A binding site built from strands and loops, with aromatic and aliphatic side chains lying among charged ones, poses a chemical problem: a partner must cover the greasy patches without stranding polar groups away from water. Here the site belonged to a gamma-glutamylcyclotransferase family protein from Bacillaceae, and the partner was a 74-residue minibinder. All structures and binding effects below were predicted by a model, and none is an experimental finding.

Target sequence: MSSKSQIQDKNMKSSLVFVYGTLRKGESNHHLLAGTNCVNERAWINGTLYDTGQGYPALSLTPFGSVYGEVYEVDDKLISKLDQLEGYQFGRERNLYEREMKKIMTNDGLVETYIYTVDHNPSLCIKRIECGDWVNRS

Starting binder: NEKIDVSGLSPEQRELIKLMGAFMFQFLQQQVDALEEMDPEERRQRKETVLEQARELFRLHFRLRDAGFFDEAQ

A model of the two together, with the target as the first chain:
Amino acid sequence: MSSKSQIQDKNMKSSLVFVYGTLRKGESNHHLLAGTNCVNERAWINGTLYDTGQGYPALSLTPFGSVYGEVYEVDDKLISKLDQLEGYQFGRERNLYEREMKKIMTNDGLVETYIYTVDHNPSLCIKRIECGDWVNRS
Amino acid sequence: NEKIDVSGLSPEQRELIKLMGAFMFQFLQQQVDALEEMDPEERRQRKETVLEQARELFRLHFRLRDAGFFDEAQ
Repeated sequence: MSSKSQIQDKNMKSSLVFVYGTLRKGESNHHLLAGTNCVNERAWINGTLYDTGQGYPALSLTPFGSVYGEVYEVDDKLISKLDQLEGYQFGRERNLYEREMKKIMTNDGLVETYIYTVDHNPSLCIKRIECGDWVNRS
Repeated sequence: NEKIDVSGLSPEQRELIKLMGAFMFQFLQQQVDALEEMDPEERRQRKETVLEQARELFRLHFRLRDAGFFDEAQ
């Protein structure tokens, strides 16, 4: 099932994703979002940001603290690529990151987006980035 | 564009403001969830209020951040 159905399916559904690390503008994986619509350039969620020591951050959802990021509109094909990058597979017992749906504070109010978190993998929470902003972490 | 002066805040005032911010964020999440369970007419009437409250929290948060409020949380 590949030809004409794929064209229709590609245009029928989109999702929002909140990115806070290497997918952000100017970061190493941002090219994966090429051609997508950035619907919010400034956004945040309550949480704690960590440097994993491996060149990427991790986010733990906590009631205090702020994690800053951006919101992009993505289709199902791109979501599958992001899942591969984040080590997530639906129904798997262990994932590197979990994909959750959470409300994100934006200039358009609270917006539900996908977000990748590590609440189920605390070993990645090595060094807190106190400012909560991967891009401006210095 | 109102500037917020945070230089005179005591540690106790800073913690209170952070606590209030966290409560308001949680409160707004609950209000957004409640909109989905309302009758369509009531939802329409309340949606604008909830949206504006969220926008106000967004603006306040970034005004505080731009003023350095969160830089001294450590």

The binder met the target mainly through two helices. The first lay against target Phe64 and strand residues including Trp44 and Lys103, and the second against target Arg42, Trp44, Tyr68, Met105 and Asp133. Each trial was compared with the working design, the best found up to that point.

Trial 1 made L51A+F62D on the second helix. Leu51 had grazed target Asp108 and Gly109, while Phe62 rested on target Arg42, Trp44 and Tyr68. The variant ranked far worse and could not be placed reliably on the target. A carboxylate is a poor substitute for a ring among aromatic neighbours, which made F62D the likelier cause.

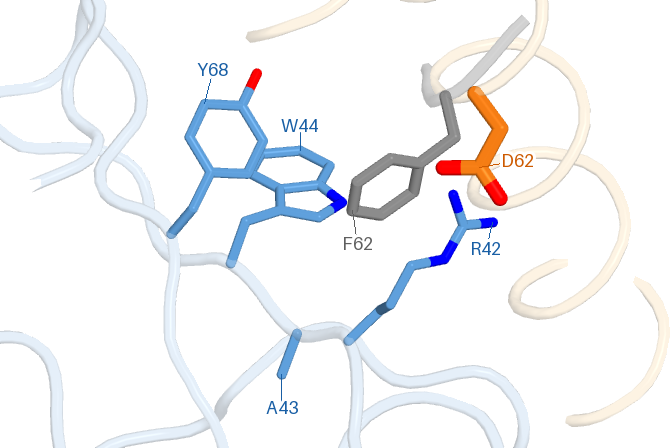
F62D laid onto the earlier design's pose near target Arg42, Trp44 and Tyr68, with the old side chain gray, the new one orange and target residues blue. These views use one predicted model apiece and draw its polar contacts as dashes; the text goes by what most predictions agree on, which may be fewer bonds.

Trial 2 combined D33A+F62L+Q74P. Asp33 had formed a salt bridge with target Lys103, Phe62 occupied its aromatic patch, and Gln74 touched target Glu130. Predicted affinity fell steeply. No trustworthy binding arrangement emerged, and the loss of the charge pair, the ring or both may have been responsible.

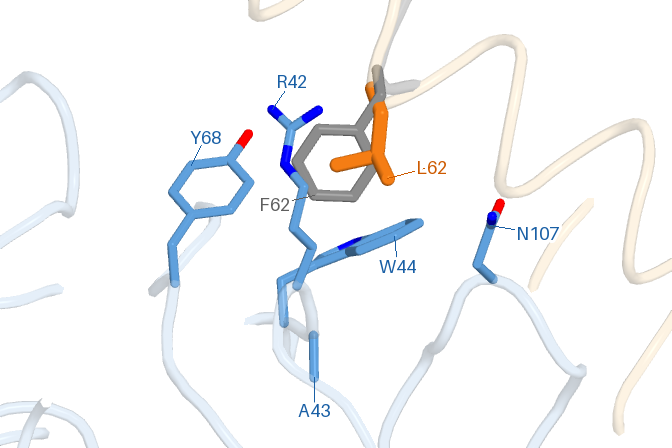
F62L beside target Arg42, Trp44 and Tyr68.

In trial 3, K3P+R65K changed a loop lysine with no lasting target contact and an arginine that lay on target Tyr68 and paired with target Asp133. The variant was superior by the score and became the working design. Lys65 kept both interactions, Pro3 stayed off the target, and binder Phe62 gained target Ala43 while binder Ala54 lost target Gly109. These small shifts did not clearly explain the gain.

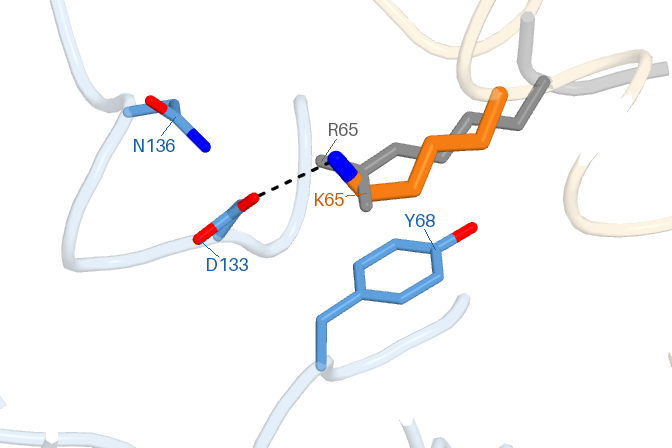
R65K with target Tyr68, Asp133 and Asn136.

Trial 4 introduced L57Q+D66E on the second helix, where Leu57 sat against target Trp44 and Met105 and Asp66 formed a salt bridge with target Arg42. The pair was predicted to destabilize the complex greatly. Glu66 preserved the bridge, but Gln57 made no persistent contact. Putting a polar amide on a hydrophobic patch was probably the costly step.

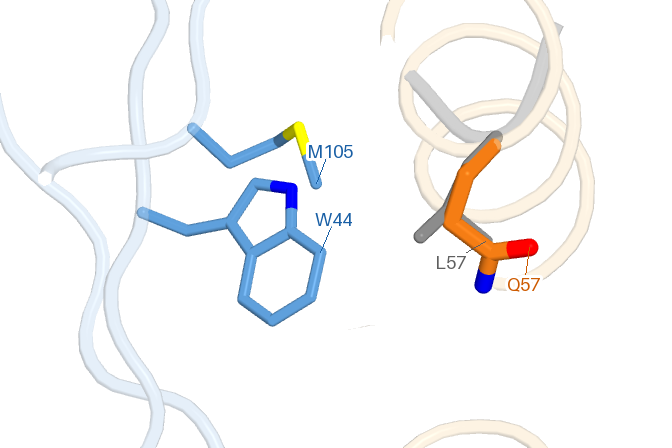
L57Q next to target Trp44 and Met105.

Trial 5 tested F25Y+V32S+D71E. On the first helix, Phe25 had covered target Trp44, Ile45, Asn46, Met105 and Leu110, and Val32 touched target Lys103 and Leu110. Asp71, in a loop, brushed target Cys131. Predicted affinity rose, and all three replacements joined the working design. Tyr25 gave up Ile45 and Leu110 but hydrogen-bonded to the Asn46 backbone. Ser32 hydrogen-bonded to Lys103, binder Gln29 gained a bond to that lysine's backbone, and Glu71 lay free. Satisfying polar groups along the strands may have helped, though no single replacement could be credited.

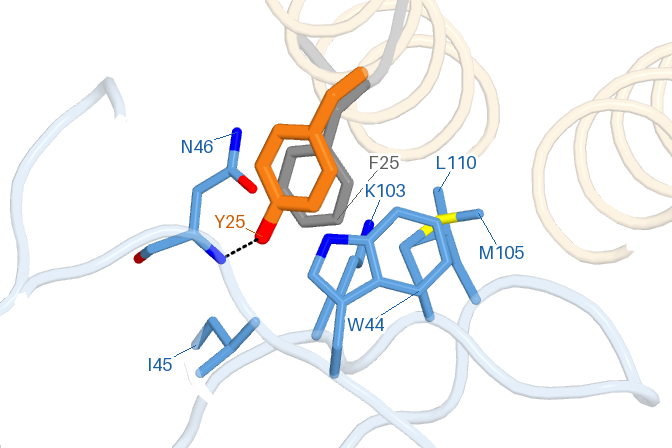
F25Y among target Trp44, Asn46, Met105 and Leu110.

In trial 6, Y25F+F69L removed the hydroxyl from the tyrosine bonded to target Asn46 and changed a loop residue that had no stable contact. The ranking was essentially unchanged, so the working design was kept. Phe25 regained target Ile45 and Leu110. Binder Gln29 lost its bond, but binder Ala22 and Gln26 found bonds to target Asn46 and Pro63. The hydroxyl therefore seemed dispensable.

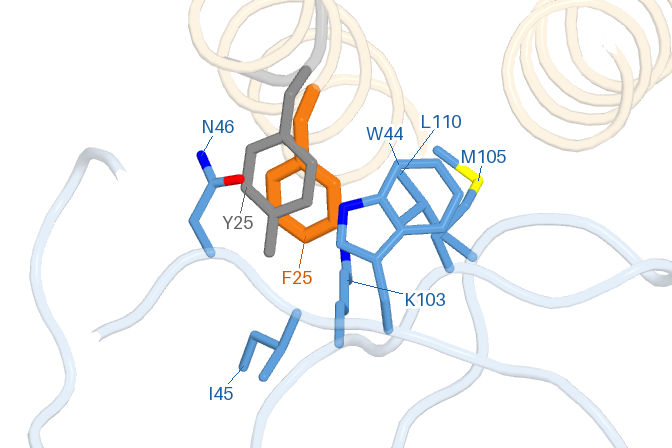
Y25F near target Ile45, Asn46 and Leu110.

Trial 7 applied Y25F+A54M+F58A. Besides Tyr25 at target Asn46, it altered Ala54, which faced target Gly109, and Phe58, which spanned target Arg42, Trp44, Thr106 and Asn107. This variant was inferior by the score. Met54 reached target Met105 and Leu110 as well, and Ala58 kept only Trp44 and Asn107. Binder Gln29 and Ser32 both lost bonds to target Lys103, so the bulkier methionine may have nudged the first helix aside.

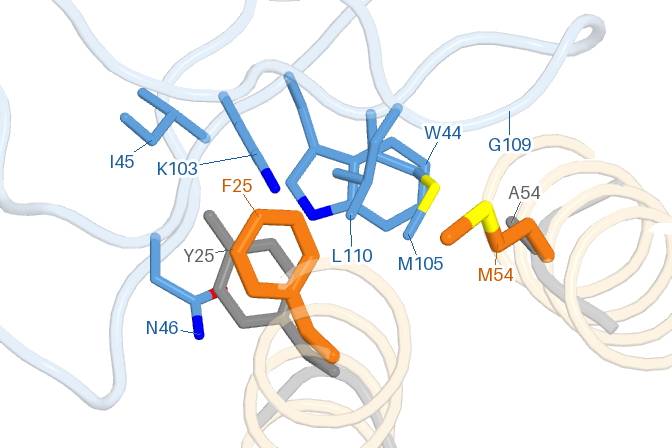
Y25F+A54M with target Trp44, Met105, Gly109 and Leu110.

Trial 8 paired F58A+E72P, trimming the same broad-reaching ring and replacing a loop glutamate that had no regular partner. Predicted affinity held about level. Ala58 touched only target Trp44 and Thr106, and Pro72 skimmed target Glu130. Despite its many neighbours, Phe58 apparently contributed little net benefit.

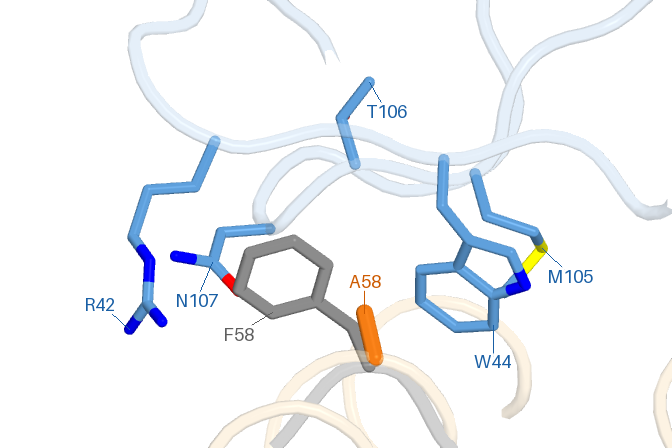
F58A near target Arg42, Trp44, Thr106 and Asn107.

Trial 9, R59K+E72P, involved a second-helix arginine and that loop glutamate, neither in sustained contact with the target. It ranked alongside the working design. Lys59 remained free and Pro72 only brushed target Glu130 and Cys131, consistent with both positions being peripheral.

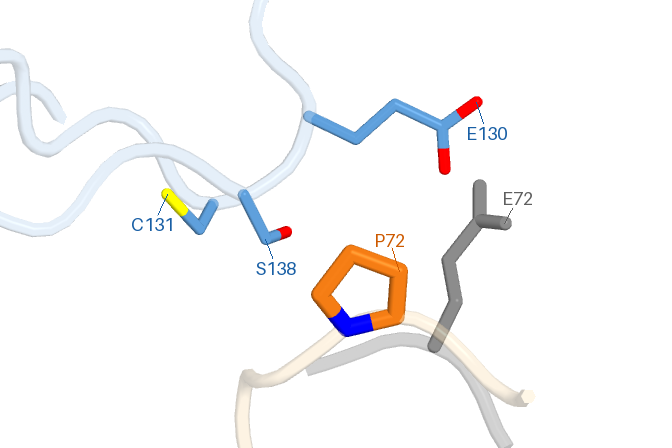
E72P beside target Glu130, Cys131 and Ser138.

Trial 10 brought together F58A+R59K, changing the ring between target Arg42 and Asn107 and its unengaged neighbour. The score showed no real difference. Ala58 again kept Trp44 and Thr106 of the target, and Lys59 grazed Asn107. This repetition suggested that F58A alone had not caused the decline in trial 7.

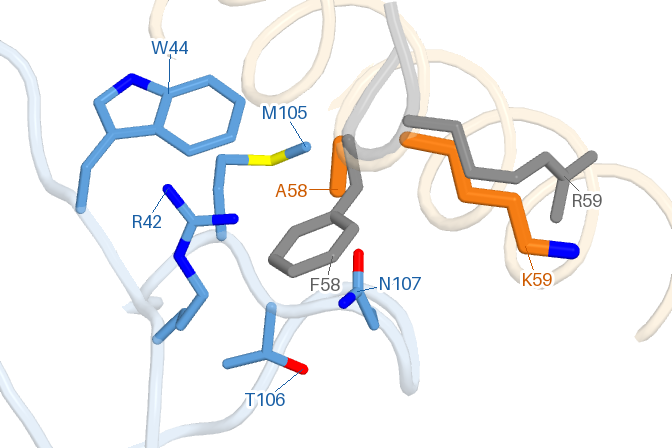
F58A+R59K with target Trp44, Thr106 and Asn107.

In trial 11, A54H+F62L replaced the alanine facing target Gly109 and the ring on target Arg42, Ala43, Trp44 and Tyr68. The result was far inferior by the score. Leu62 lost Ala43 and Tyr68. His54 added target Met105, Leu110 and a bond to the Thr106 backbone, but binder Gln29 and Ser32 again shed bonds to target Lys103. Crowding at 54 and poorer coverage at 62 could both have contributed.

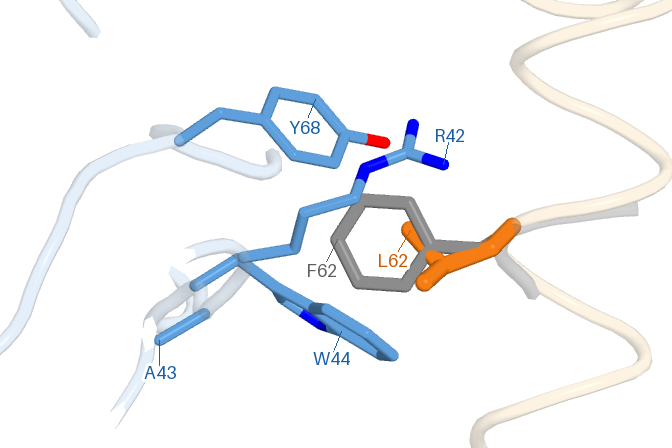
F62L against target Arg42, Ala43, Trp44 and Tyr68.

Trial 12 made Y25H+E36K on the first helix. Tyr25 had lain across target Trp44, Asn46 and Met105, while Glu36 only just reached target Lys103. The variant ranked worse. His25 hydrogen-bonded to Asn46 and kept Met105 but lost Trp44, and Lys36 made no lasting contact. A smaller, more polar ring probably covered this patch less well, although the charge reversal could also have mattered.

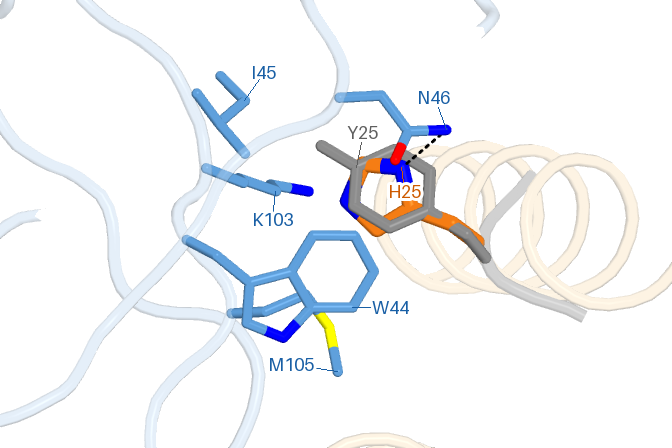
Y25H near target Trp44, Asn46 and Met105.

Trial 13 used A22E+Y25R+R55V. Ala22 had rested on target Phe64, Tyr25 on the Trp44 patch, and Arg55 had bonded to the backbone of target Asn107. The changes were predicted to destabilize the complex severely, leaving no dependable model of the interface. Two new charges against largely nonpolar surfaces offered a plausible explanation, but the lost Arg55 bond could not be excluded.

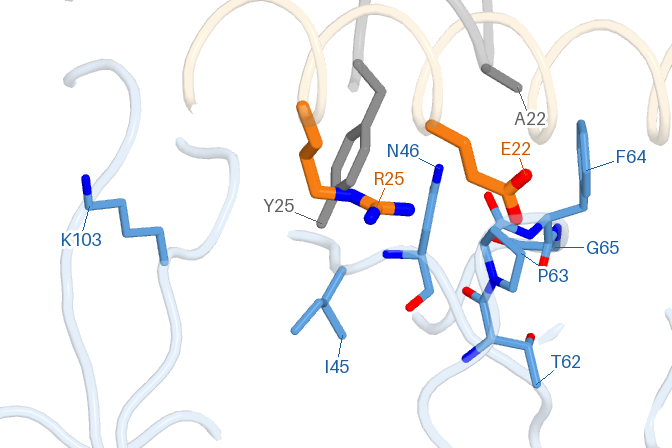
Y25R+A22E laid onto the earlier design's pose near target Ile45, Asn46 and Phe64.

Trial 14 combined Y25F+E56A+K65M. Tyr25 had bonded to target Asn46, Glu56 had no consistent partner, and Lys65 paired with target Asp133. Predicted affinity fell. Phe25 packed as in trial 6, and Met65 still touched target Tyr68 and Asp133 but could not form a salt bridge. Since Y25F had been tolerated before, the missing charge was the leading suspect.

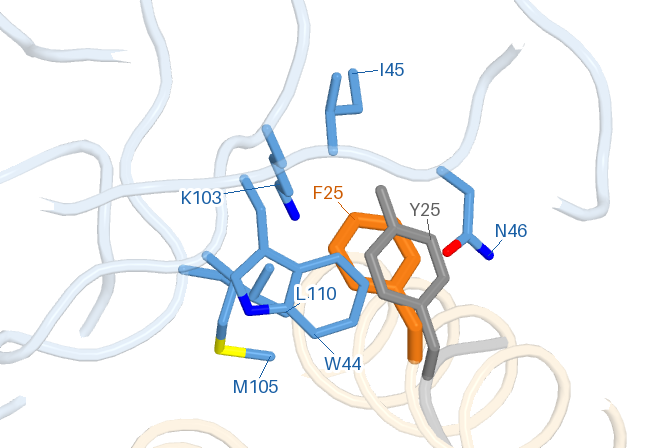
Y25F with target Trp44, Ile45, Asn46 and Met105.

In trial 15, E36K+F58Y+E72K changed the glutamate grazing target Lys103, the ring beside target Arg42 and the free loop glutamate. The variant ranked neither better nor worse. Tyr58 added a bond to the Arg42 backbone and contact with target Met105, with no evident payoff. The tolerance of E36K here also pointed to Y25H as the liability in trial 12.

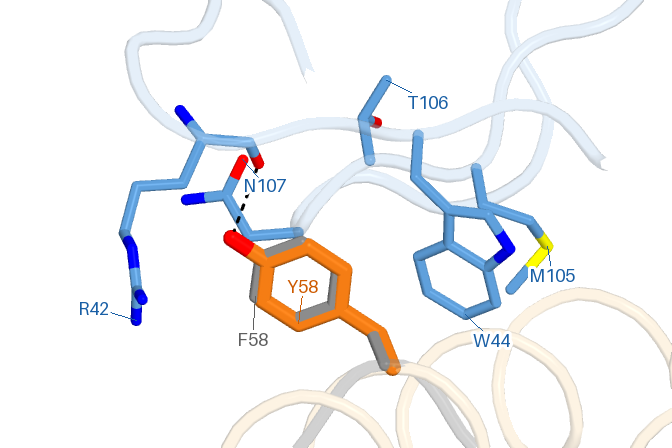
F58Y beside target Arg42, Trp44 and Met105.

Trial 16 introduced S32V+A54L+K65H, at residues that had engaged target Lys103, Gly109 and Asp133, respectively. It was predicted to destabilize the complex. Val32 exchanged Lys103 for target Leu110, Leu54 spread onto target Met105 and Leu110, and His65 made a hydrogen bond to Asp133 in place of the salt bridge. Binder Tyr25 and Gln29 also lost their bonds. The added nonpolar contact apparently did not repay the polar losses.

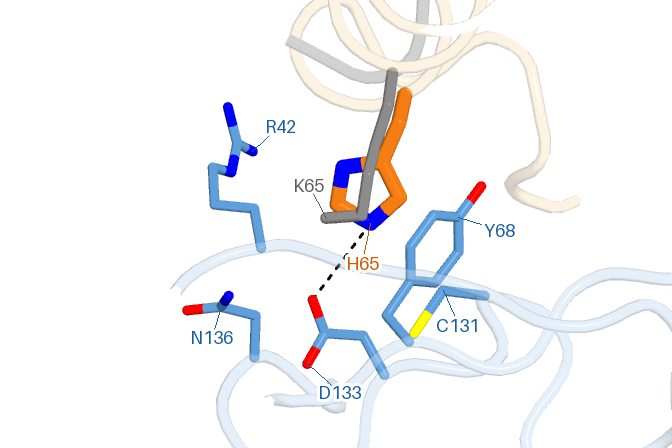
K65H near target Tyr68 and Asp133.

Trial 17, A54V+F58L, altered the alanine opposite target Gly109 and the ring reaching target Arg42 and Trp44. Predicted affinity dropped sharply. Val54 hardly met Gly109, Leu58 shifted toward target Met105 and Gly109, and binder Tyr25, Gln29 and Ser32 each lost a hydrogen bond. Because alanine had been tolerated at 58, ring loss alone seemed an insufficient reason. The branched valine, which also suits helices poorly, may have disturbed the fit.

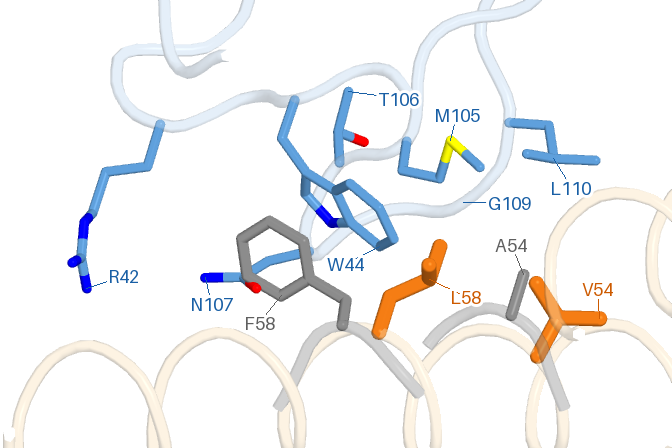
A54V+F58L with target Trp44, Met105, Thr106 and Gly109.

Trial 18 made H61M+E72K. His61, on the second helix, had lain against target Trp44 and Tyr68 and hydrogen-bonded to the latter, while Glu72 was unengaged. The variant ranked far worse, and its position on the target was uncertain. As E72K had been tolerated in trial 15, the likely cause was methionine's inability to reproduce histidine's flat ring and hydrogen bond.

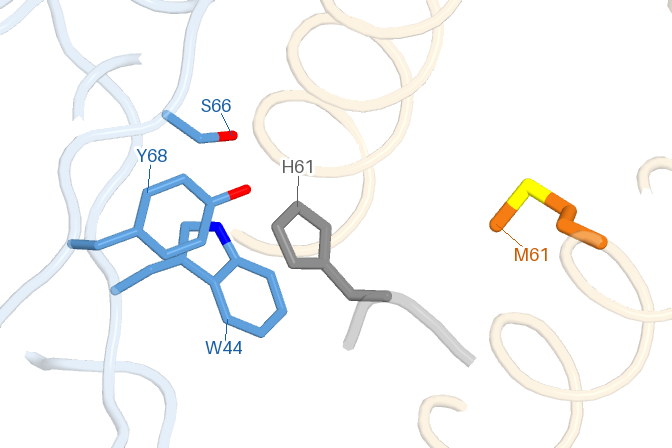
H61M laid onto the earlier design's pose near target Trp44, Ser66 and Tyr68.

The best design overall was the one from trial 5, carrying K3P+F25Y+V32S+R65K+D71E. It ranked better than the start, and its interface was predicted with confidence.

Final binder: NEPIDVSGLSPEQRELIKLMGAFMYQFLQQQSDALEEMDPEERRQRKETVLEQARELFRLHFRLKDAGFFEEAQ

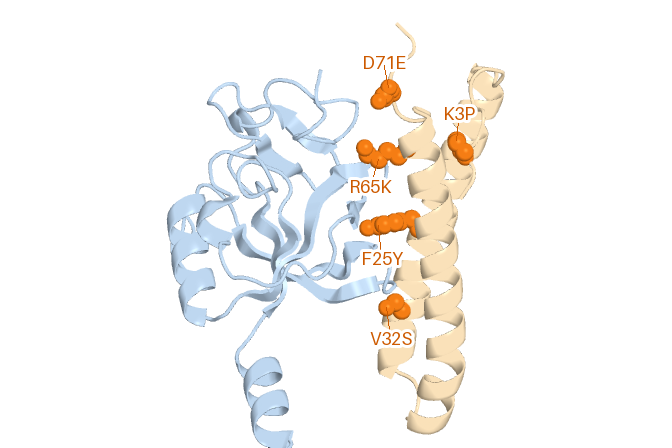
The final complex, with the target pale blue, the binder pale orange and side chains that differ from the start as orange spheres.

Although every trial changed several residues at once, the predictions favored a consistent pattern. Around target Trp44, Tyr68 and Met105, they favored tyrosine or phenylalanine at binder position 25, hydrophobic leucine at 57, a hydrogen-bonding histidine at 61 and phenylalanine at 62. Around that core, they favored a positive charge at 65 for target Asp133 and polar partners for target Lys103, supplied by binder Gln29, Ser32 and Asp33. Binder positions 36, 59 and 72 appeared permissive, and 58 accepted alanine or tyrosine. The changes to avoid were those that accompanied lower predicted affinity: anything larger than alanine at 54, charges at 22, 25 or 62, a polar side chain at 57, and loss of the rings at 61 and 62.